The starting design was a 68-residue minibinder set against RNA polymerase II subunit A C-terminal domain phosphatase SSU72 like protein 3, from Bos. It paired its first strand with a target strand and laid its second helix along a target helix.

Target sequence: IPRLERLQECRDHFEVIFTCVESVYDRVVEELWVREQETFQPVHVINVDMADNAEDATLGSLIICELCERLQQAGNLEDSLVQVLLAAERKTGKSFLHTVCFY

Starting binder: NPSGYSANNIIVFLSRKTGTVLIRNELTPEEAEEAPELVEVEVPLSELRTAFIARKQRALELKARRAQ

Backbone model:
């Protein structure tokens, strides 16, 4: 069973987590939800679904890269995140999954 | 499905504070021993595209080799 121990044991503060398939997304969200909250810092879990082949993996990688760039450029993440995701959904025609979790 | 060599079993963590990205392939213990370079890597955001694509391609290559 995959674990998030490296996330909790790492001193880095990750604000956004991307997954590439809904089953991994579900596991990440569940693990964050059952873990003890320590700092009350929000973390956003976002799934960009991809087929398991080279072509779709490349396309999905480009989508996640653009999302990371847009989110890095945003001033306040909490104010901008939904708008960034909606814009990317319109541009790509994909429907992303998104959940806010807390550390 | 237990195999982590799928291109879909990758998680990307963004740290806006440091401008870095952690890329982790969800590997079984046996796969982690076989391809330790895929377990995880931290790169500046500017290098994400190259690193992400290379790691997905490598994972698919290893998956294809196991299927033979």
């Amino acid at each position: 069973i995959p674990r998030l121990e490296r996330l909790q044991e790492c001193r880095d503060h990750f604000e956004v987590i991307f997954t590439c398939v809904e089953s991994v997304y579900d596991r990440v969200v569940e693990e964050l939800w059952v873990r003890e909250q320590e700092t009350f810092q929000p973390v956003h879990v976002i799934n960009v679904d991809m087929a398991d082949n080279a072509e779709d993996a490349t396309l999905g990688s480009l989508i996640i890269c653009e999302l990371c760039e847009r989110l890095q450029q945003a001033g306040n993440l909490e104010d901008s995140l939904v708008q960034v995701l909606l814009a990317a959904e319109r541009k790509t025609g994909k429907s992303f999954l998104h959940t806010v979790c807390f550390y | 499905n237990p195999s982590g060599y799928s291109a879909n079993n990758i998680i990307v963590f963004l740290s806006r504070k440091t401008g870095t990205v952690l890329i982790r392939n969800e590997l079984t213990p046996e796969e982690a021993e076989e391809a330790p370079e895929l377990v995880e890597v931290e790169v500046p955001l500017s290098e994400l595209r190259t690193a992400f694509i290379a790691r997905k391609q490598r994972a698919l290559e290893l998956k294809a080799r196991r299927a033979q």

Binder V12 and L14 made backbone hydrogen bonds to the target strand spanning E15 to F18, while binder L45, L48, R49 and F52 lined the target helix from S61 to Q72. Loops at either end of the binder strand reached target D52 and Q72. All structures and binding effects described here, however plausible, were computed rather than measured.

## Round 1: E40D

Our calculations indicated that E40D, in the binder's third strand, was neutral toward complex formation. The shorter acid lost the salt bridge to target R6 and only grazed target R3, suggesting that the bridge contributed little. The starting design remained the best design so far.

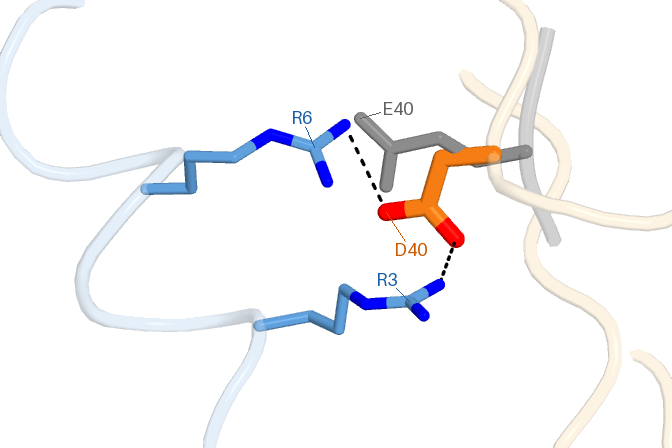
E40D near target R3 and R6, with the old side chain in gray, the new one in orange and target residues in blue. Here and below, any dashes link polar atoms that lie close in one sampled model; some don't hold up in repeat predictions, and the text doesn't count them.

## Round 2: R16T

The loop replacement R16T left predicted binding as it was, and was not kept. Arginine had reached target L77 and hydrogen-bonded to the backbone of target L71, A74 and G75. Threonine lacked that reach, but may have compensated by adding a hydrogen bond to target E15 and resting against target L71.

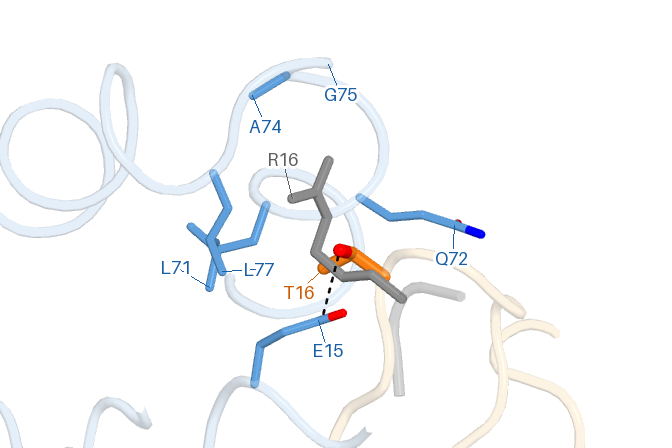
R16T with target E15, L71, Q72, A74, G75 and L77.

## Round 3: F52R

After F52R, in the second helix, the binder showed a loss in predicted affinity. The ring had lain against target S61 and I64, whereas arginine met target L62. Binder R49 gained a salt bridge to target E69, but this apparently could not make up for the lost nonpolar packing, and F52 stayed.

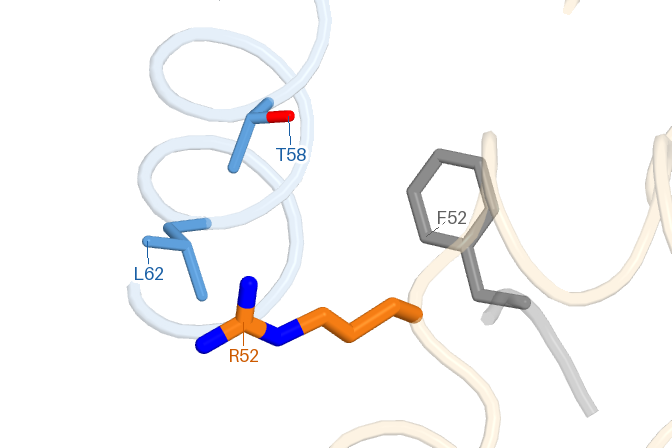
F52R near target T58 and L62, with the old binder laid onto the new pose.

## Round 4: L60P

For the L60P variant, modelled affinity stayed level with the best design so far. Proline gave up leucine's contact with target A54, and binder S6 lost its hydrogen bond to target D52, while binder A7, N8 and I10 gained packing. Proline usually disrupts helices, so this late stretch of the second helix seemed forgiving. Leucine was retained.

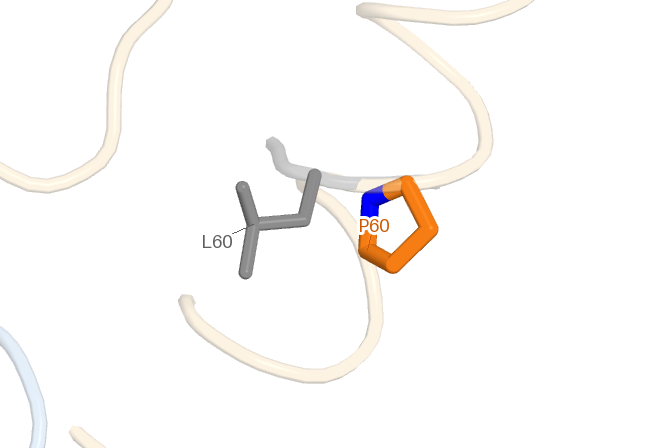
L60P, with the old binder laid onto the new pose.

## Round 5: L45H

Calculations indicated that L45H neither favored nor disfavored the complex, and it was set aside. Leucine had touched target C68 and Q72 from the second helix, and histidine held only Q72. Binder F52 meanwhile reached target C20, perhaps balancing the loss.

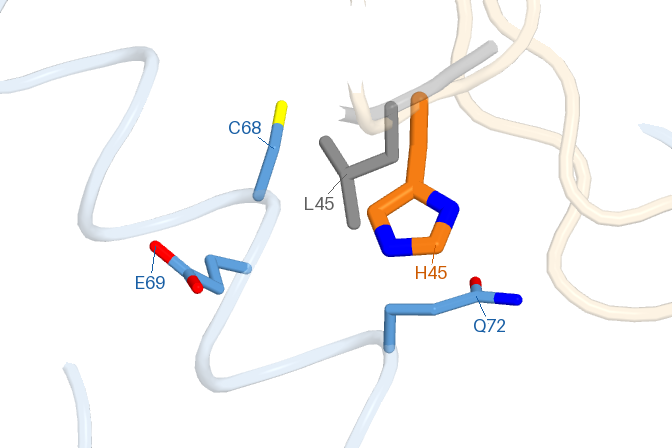
L45H with target C68, E69 and Q72.

## Round 6: L14V, L22I and E40D

Together, the strand replacements L14V, L22I and E40D left computed binding unchanged, and none was carried forward. Binder V14 preserved the backbone pairing and traded target C68 for F18. Binder I22 still met target F14, while binder D40 again lost the bridge to target R6.

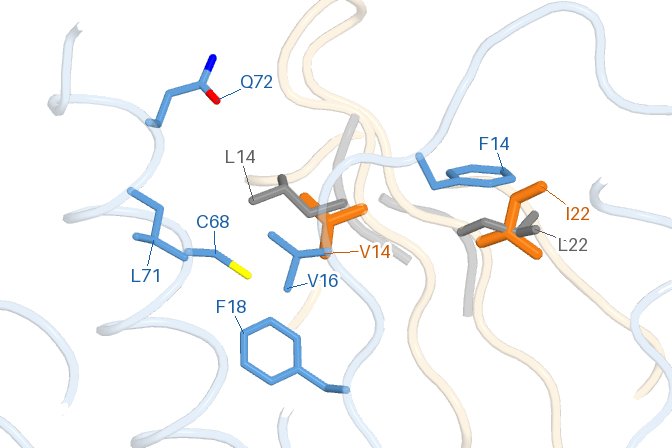
L14V and L22I with target F14, V16, F18 and C68.

## Round 7: L22V

After L22V, the binder matched the best design so far in predicted affinity. Valine leaned on target F14 from the second strand, as leucine had, so a smaller nonpolar group appeared sufficient. L22 stayed.

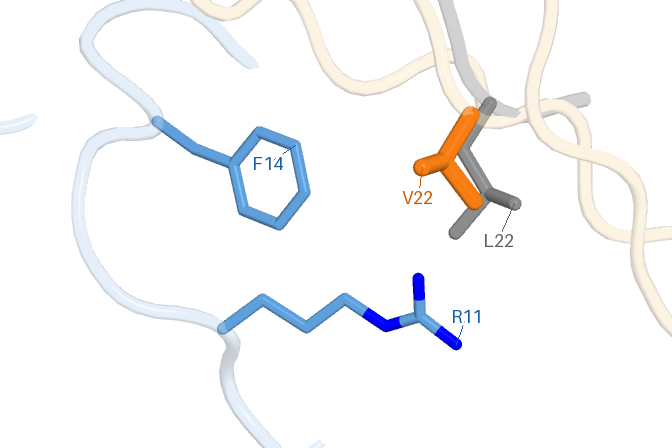
L22V with target R11 and F14.

## Round 8: K63W

For K63W, late in the second helix, expected affinity held steady. A salt bridge to target D52 gave way to a glancing touch from tryptophan. Water competes for exposed charges, which may explain why the bridge was dispensable. The replacement was not adopted.

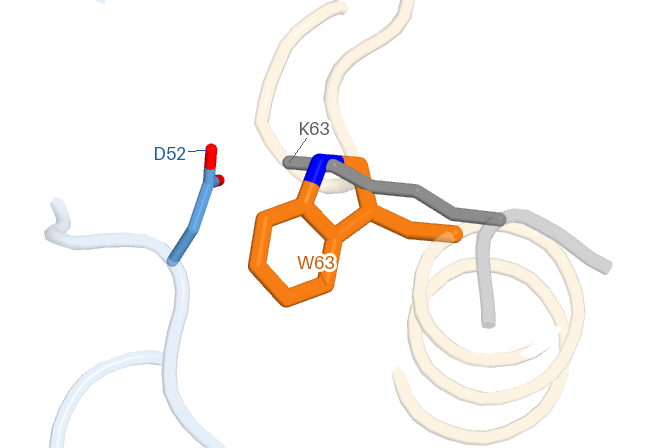
K63W with target D52.

## Round 9: L45F

Our calculations found L45F neutral toward complex formation, so leucine remained. The ring kept contact with target C68 and exchanged target Q72 for E69. Taken with histidine, this suggested a position with room for different shapes.

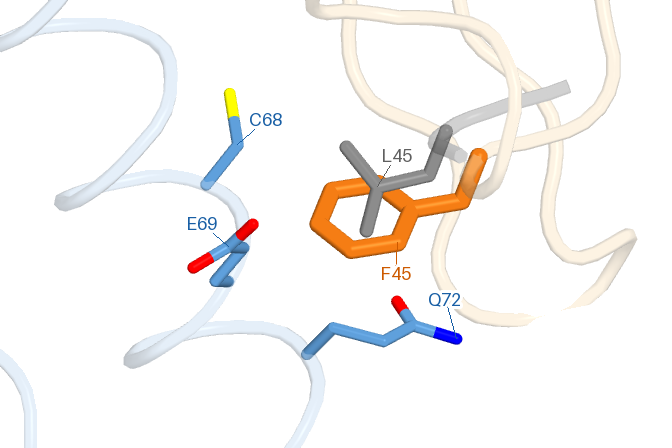
L45F with target C68, E69 and Q72.

## Round 10: V12E

The predicted effect of V12E was to weaken binding greatly, and it was discarded. Valine had sat in the paired strand, bonding to the backbone of target F18 and nestling against that residue. With glutamate, the binder could not be placed reliably, so its new contacts were unknown. A likely cause was the cost of burying a charge on a nonpolar surface.

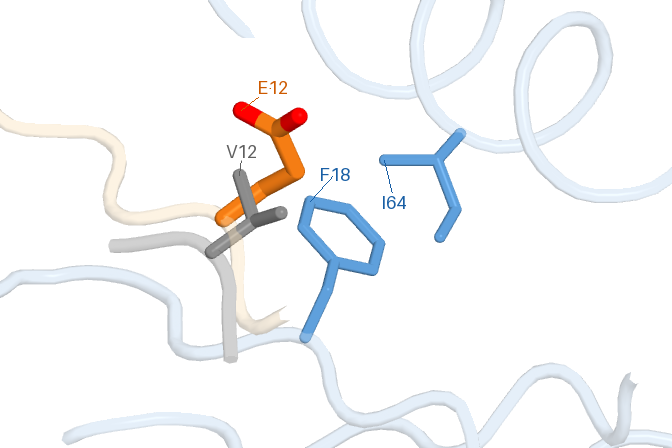
V12E with target F18 and I64.

## Round 11: T18K

After T18K, the binder showed a gain in predicted affinity and became the best design so far. Neither residue at this loop position touched the target consistently, so direct contacts did not explain the gain. Elsewhere, binder N8 and F52 met target C20 and binder I53 met target T58, possibly reflecting a shift in seating. K18 was carried forward.

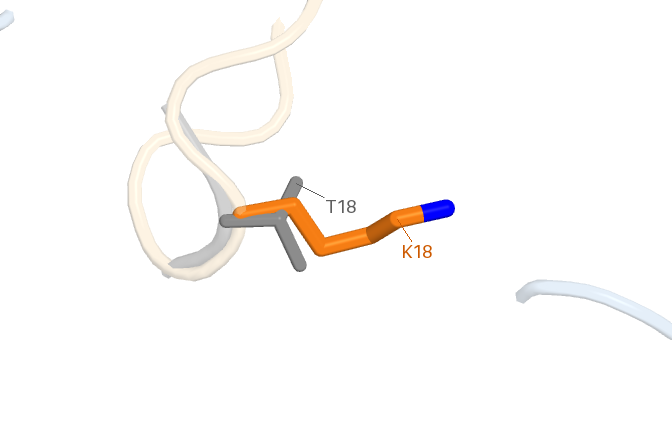
T18K in close-up.

## Round 12: A7V, V39A and L48P

With A7V, V39A and L48P, computed affinity fell relative to the T18K design, and all were dropped. In the binder's loops, V7 added packing against target N53 and A57, while position 39 still had no stable contact. In the second helix, P48 kept target C65 but lost C68. Proline may have distorted this contact helix, although its effect was not isolated.

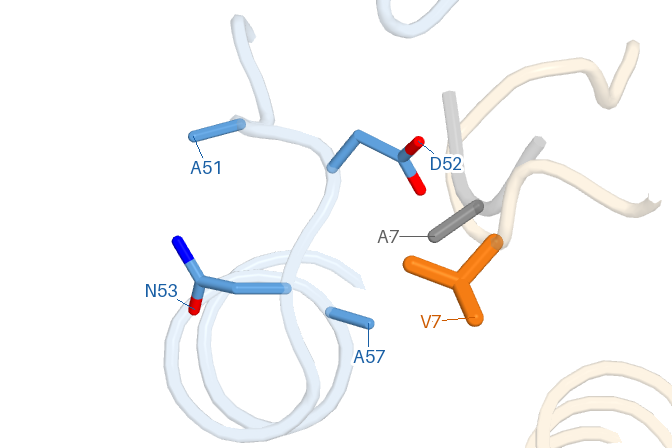
A7V with target A51, D52, N53 and A57.

## Round 13: L14I

Calculations indicated that L14I disfavored complex formation, so leucine stayed. Isoleucine preserved the strand pairing and the contacts with target V16 and C68, and added target F18. However, binder V12 lost its packing against F18, and binder R16 lost a backbone hydrogen bond to target Q72. Isoleucine may have crowded its neighbors, though branching near the backbone was not a full explanation, since valine had been tolerated in round 6.

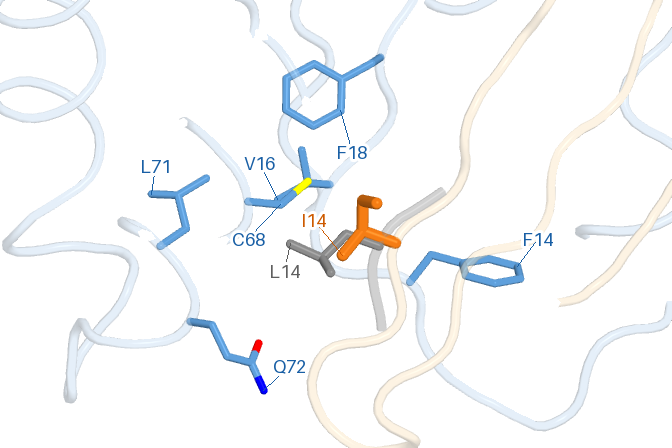
L14I with target V16, F18, C68 and Q72.

## Round 14: L14A, E26D and L45I

Combining L14A, E26D and L45I weakened modelled binding, and the set was rejected. Binder A14 kept the strand pairing but no longer reached target C68, and binder I45 only skimmed the target helix. In a binder loop, D26 preserved a salt bridge to target R27. Thinner packing around target C68 was a plausible cause, but no single replacement could be blamed.

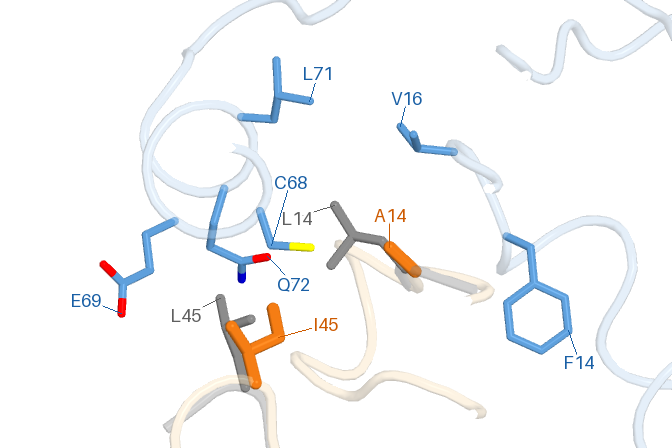
L14A and L45I with target V16, C68, E69 and Q72.

## Round 15: F52T

After F52T, the binder lost predicted affinity relative to the best design so far. Phenylalanine had by now spanned target C20, M50, S61 and I64, while threonine scarcely reached S61. The small polar side chain probably left this largely nonpolar patch underfilled, and it was not kept.

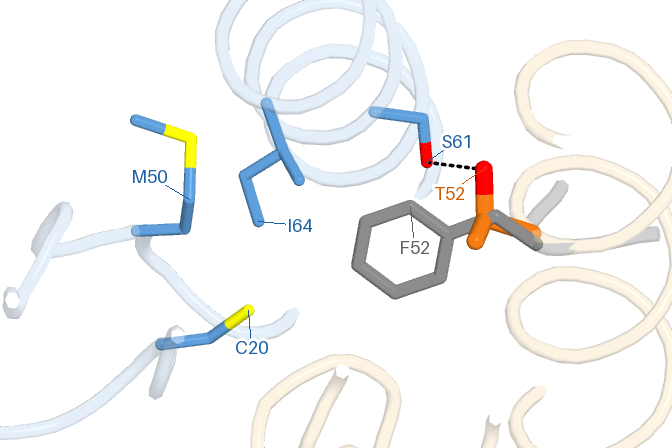
F52T with target C20, M50, S61 and I64.

## Round 16: F13K

For F13K, in the paired strand, computed affinity fell, so phenylalanine remained. The ring had covered target L4, L7, F14 and I17, and lysine retained only F14 and I17. A flexible, charged side chain was probably a poor substitute for an aromatic face among these nonpolar residues.

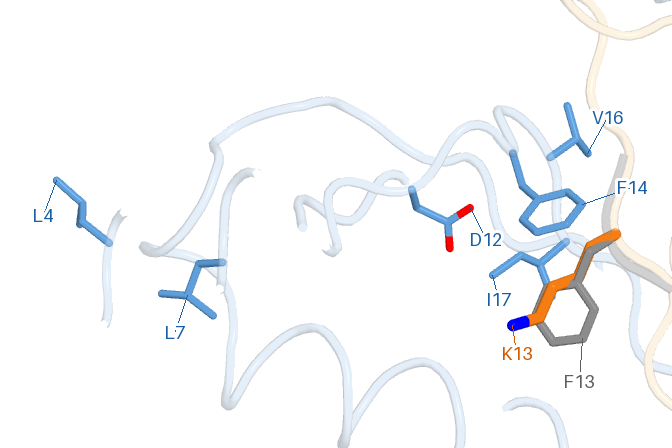
F13K with target L4, L7, F14 and I17.

## Round 17: S15R

Our calculations indicated that S15R, at the end of the paired strand, disfavored the complex, and it was dropped. Arginine kept serine's contact with target F14 and added packing and a salt bridge with target D12. These contacts did not explain the loss, though immobilizing a long, well-hydrated side chain can cost more than a bridge returns.

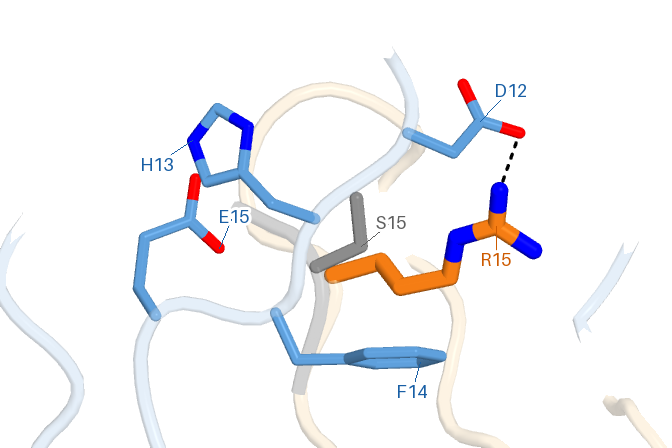
S15R with target D12, H13, F14 and E15.

## Round 18: S6L, F13W and K56E

The combination of S6L, F13W and K56E left predicted binding about the same, and was not carried forward. Binder L6 swapped a hydrogen bond to target D52 for packing. Binder E56 lost lysine's packing on target M50 and A57, merely brushing A57 and T58. Binder W13 kept target F14 and I17 but lost L4 and L7, just as K13 had. This hinted that aromatic character mattered more than those outer contacts, although the other replacements may have compensated.

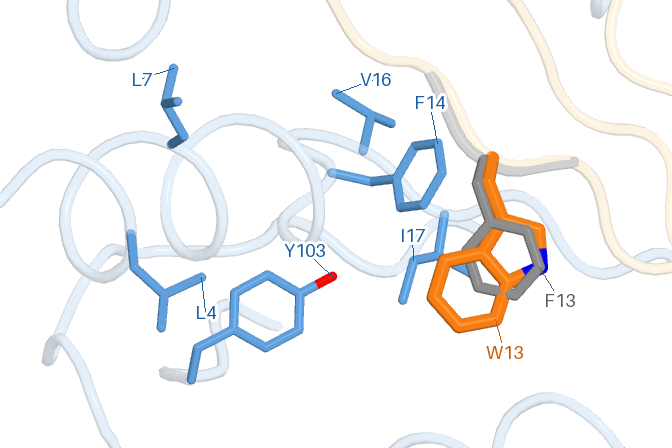
F13W with target L4, L7, F14 and I17.

## Round 19: N9M, F52L and K56A

After N9M, F52L and K56A, the binder gained predicted affinity over the T18K design, and all were kept. Binder N9 had hardly touched target V24 from its loop, whereas methionine settled against it. Binder L52 held target S61 and I64 while releasing C20 and M50, and binder A56 lost target M50 and only grazed A57. Binder I10 also gained target C20, and binder L45 gained target E69. The new nonpolar contact at target V24 may have helped, but the credit belonged to the set.

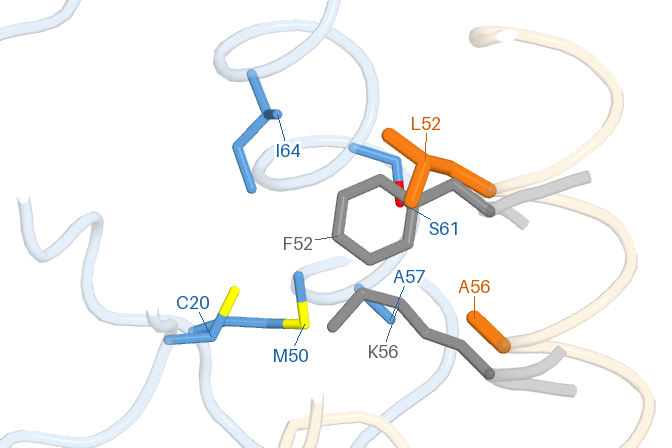
F52L and K56A with target C20, M50, A57, S61 and I64.

## The final design

The best design overall carried N9M, T18K, F52L and K56A. It was predicted to bind far better than the starting design, with a confidently modelled interface.

Final binder: NPSGYSANMIIVFLSRKKGTVLIRNELTPEEAEEAPELVEVEVPLSELRTALIARAQRALELKARRAQ

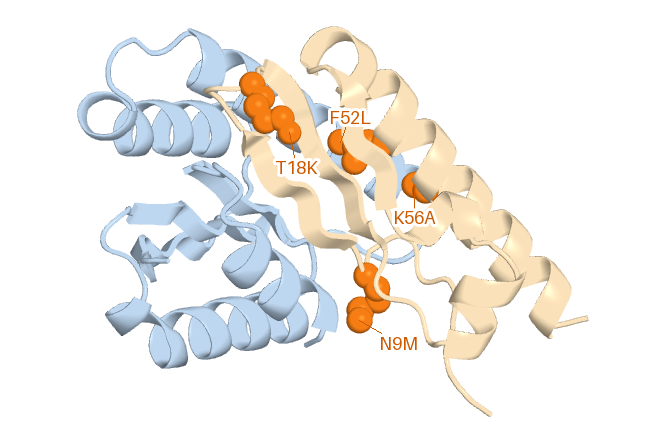
The final complex, with the target in pale blue, the binder in pale orange and side chains that differ from the start as orange spheres.

## What this target wants

The predictions favored a binder strand, at positions 12 to 14, paired with target E15 to F18 and carrying nonpolar side chains: valine at 12 against target F18, an aromatic ring at 13 over target F14 and I17, and leucine at 14 between target V16 and C68. On the binder helix, they favored a sizeable nonpolar residue at 52 against target S61 and I64, supported by L48 on target C65 and C68. Lysine at binder position 18 helped without a steady contact, and M9, L52 and A56 helped as a group.

Binder positions 16, 22, 40, 45, 60 and 63 each tolerated some change. The predictions argued against glutamate at 12, lysine at 13, isoleucine at 14, arginine at 15, and arginine or threonine at 52. Less certainly, they also disfavored proline at 48 and thinning the packing around target C68. Salt bridges were lost at no predicted cost and gained without net benefit, so well-fitted nonpolar packing around the paired strand appeared to matter most.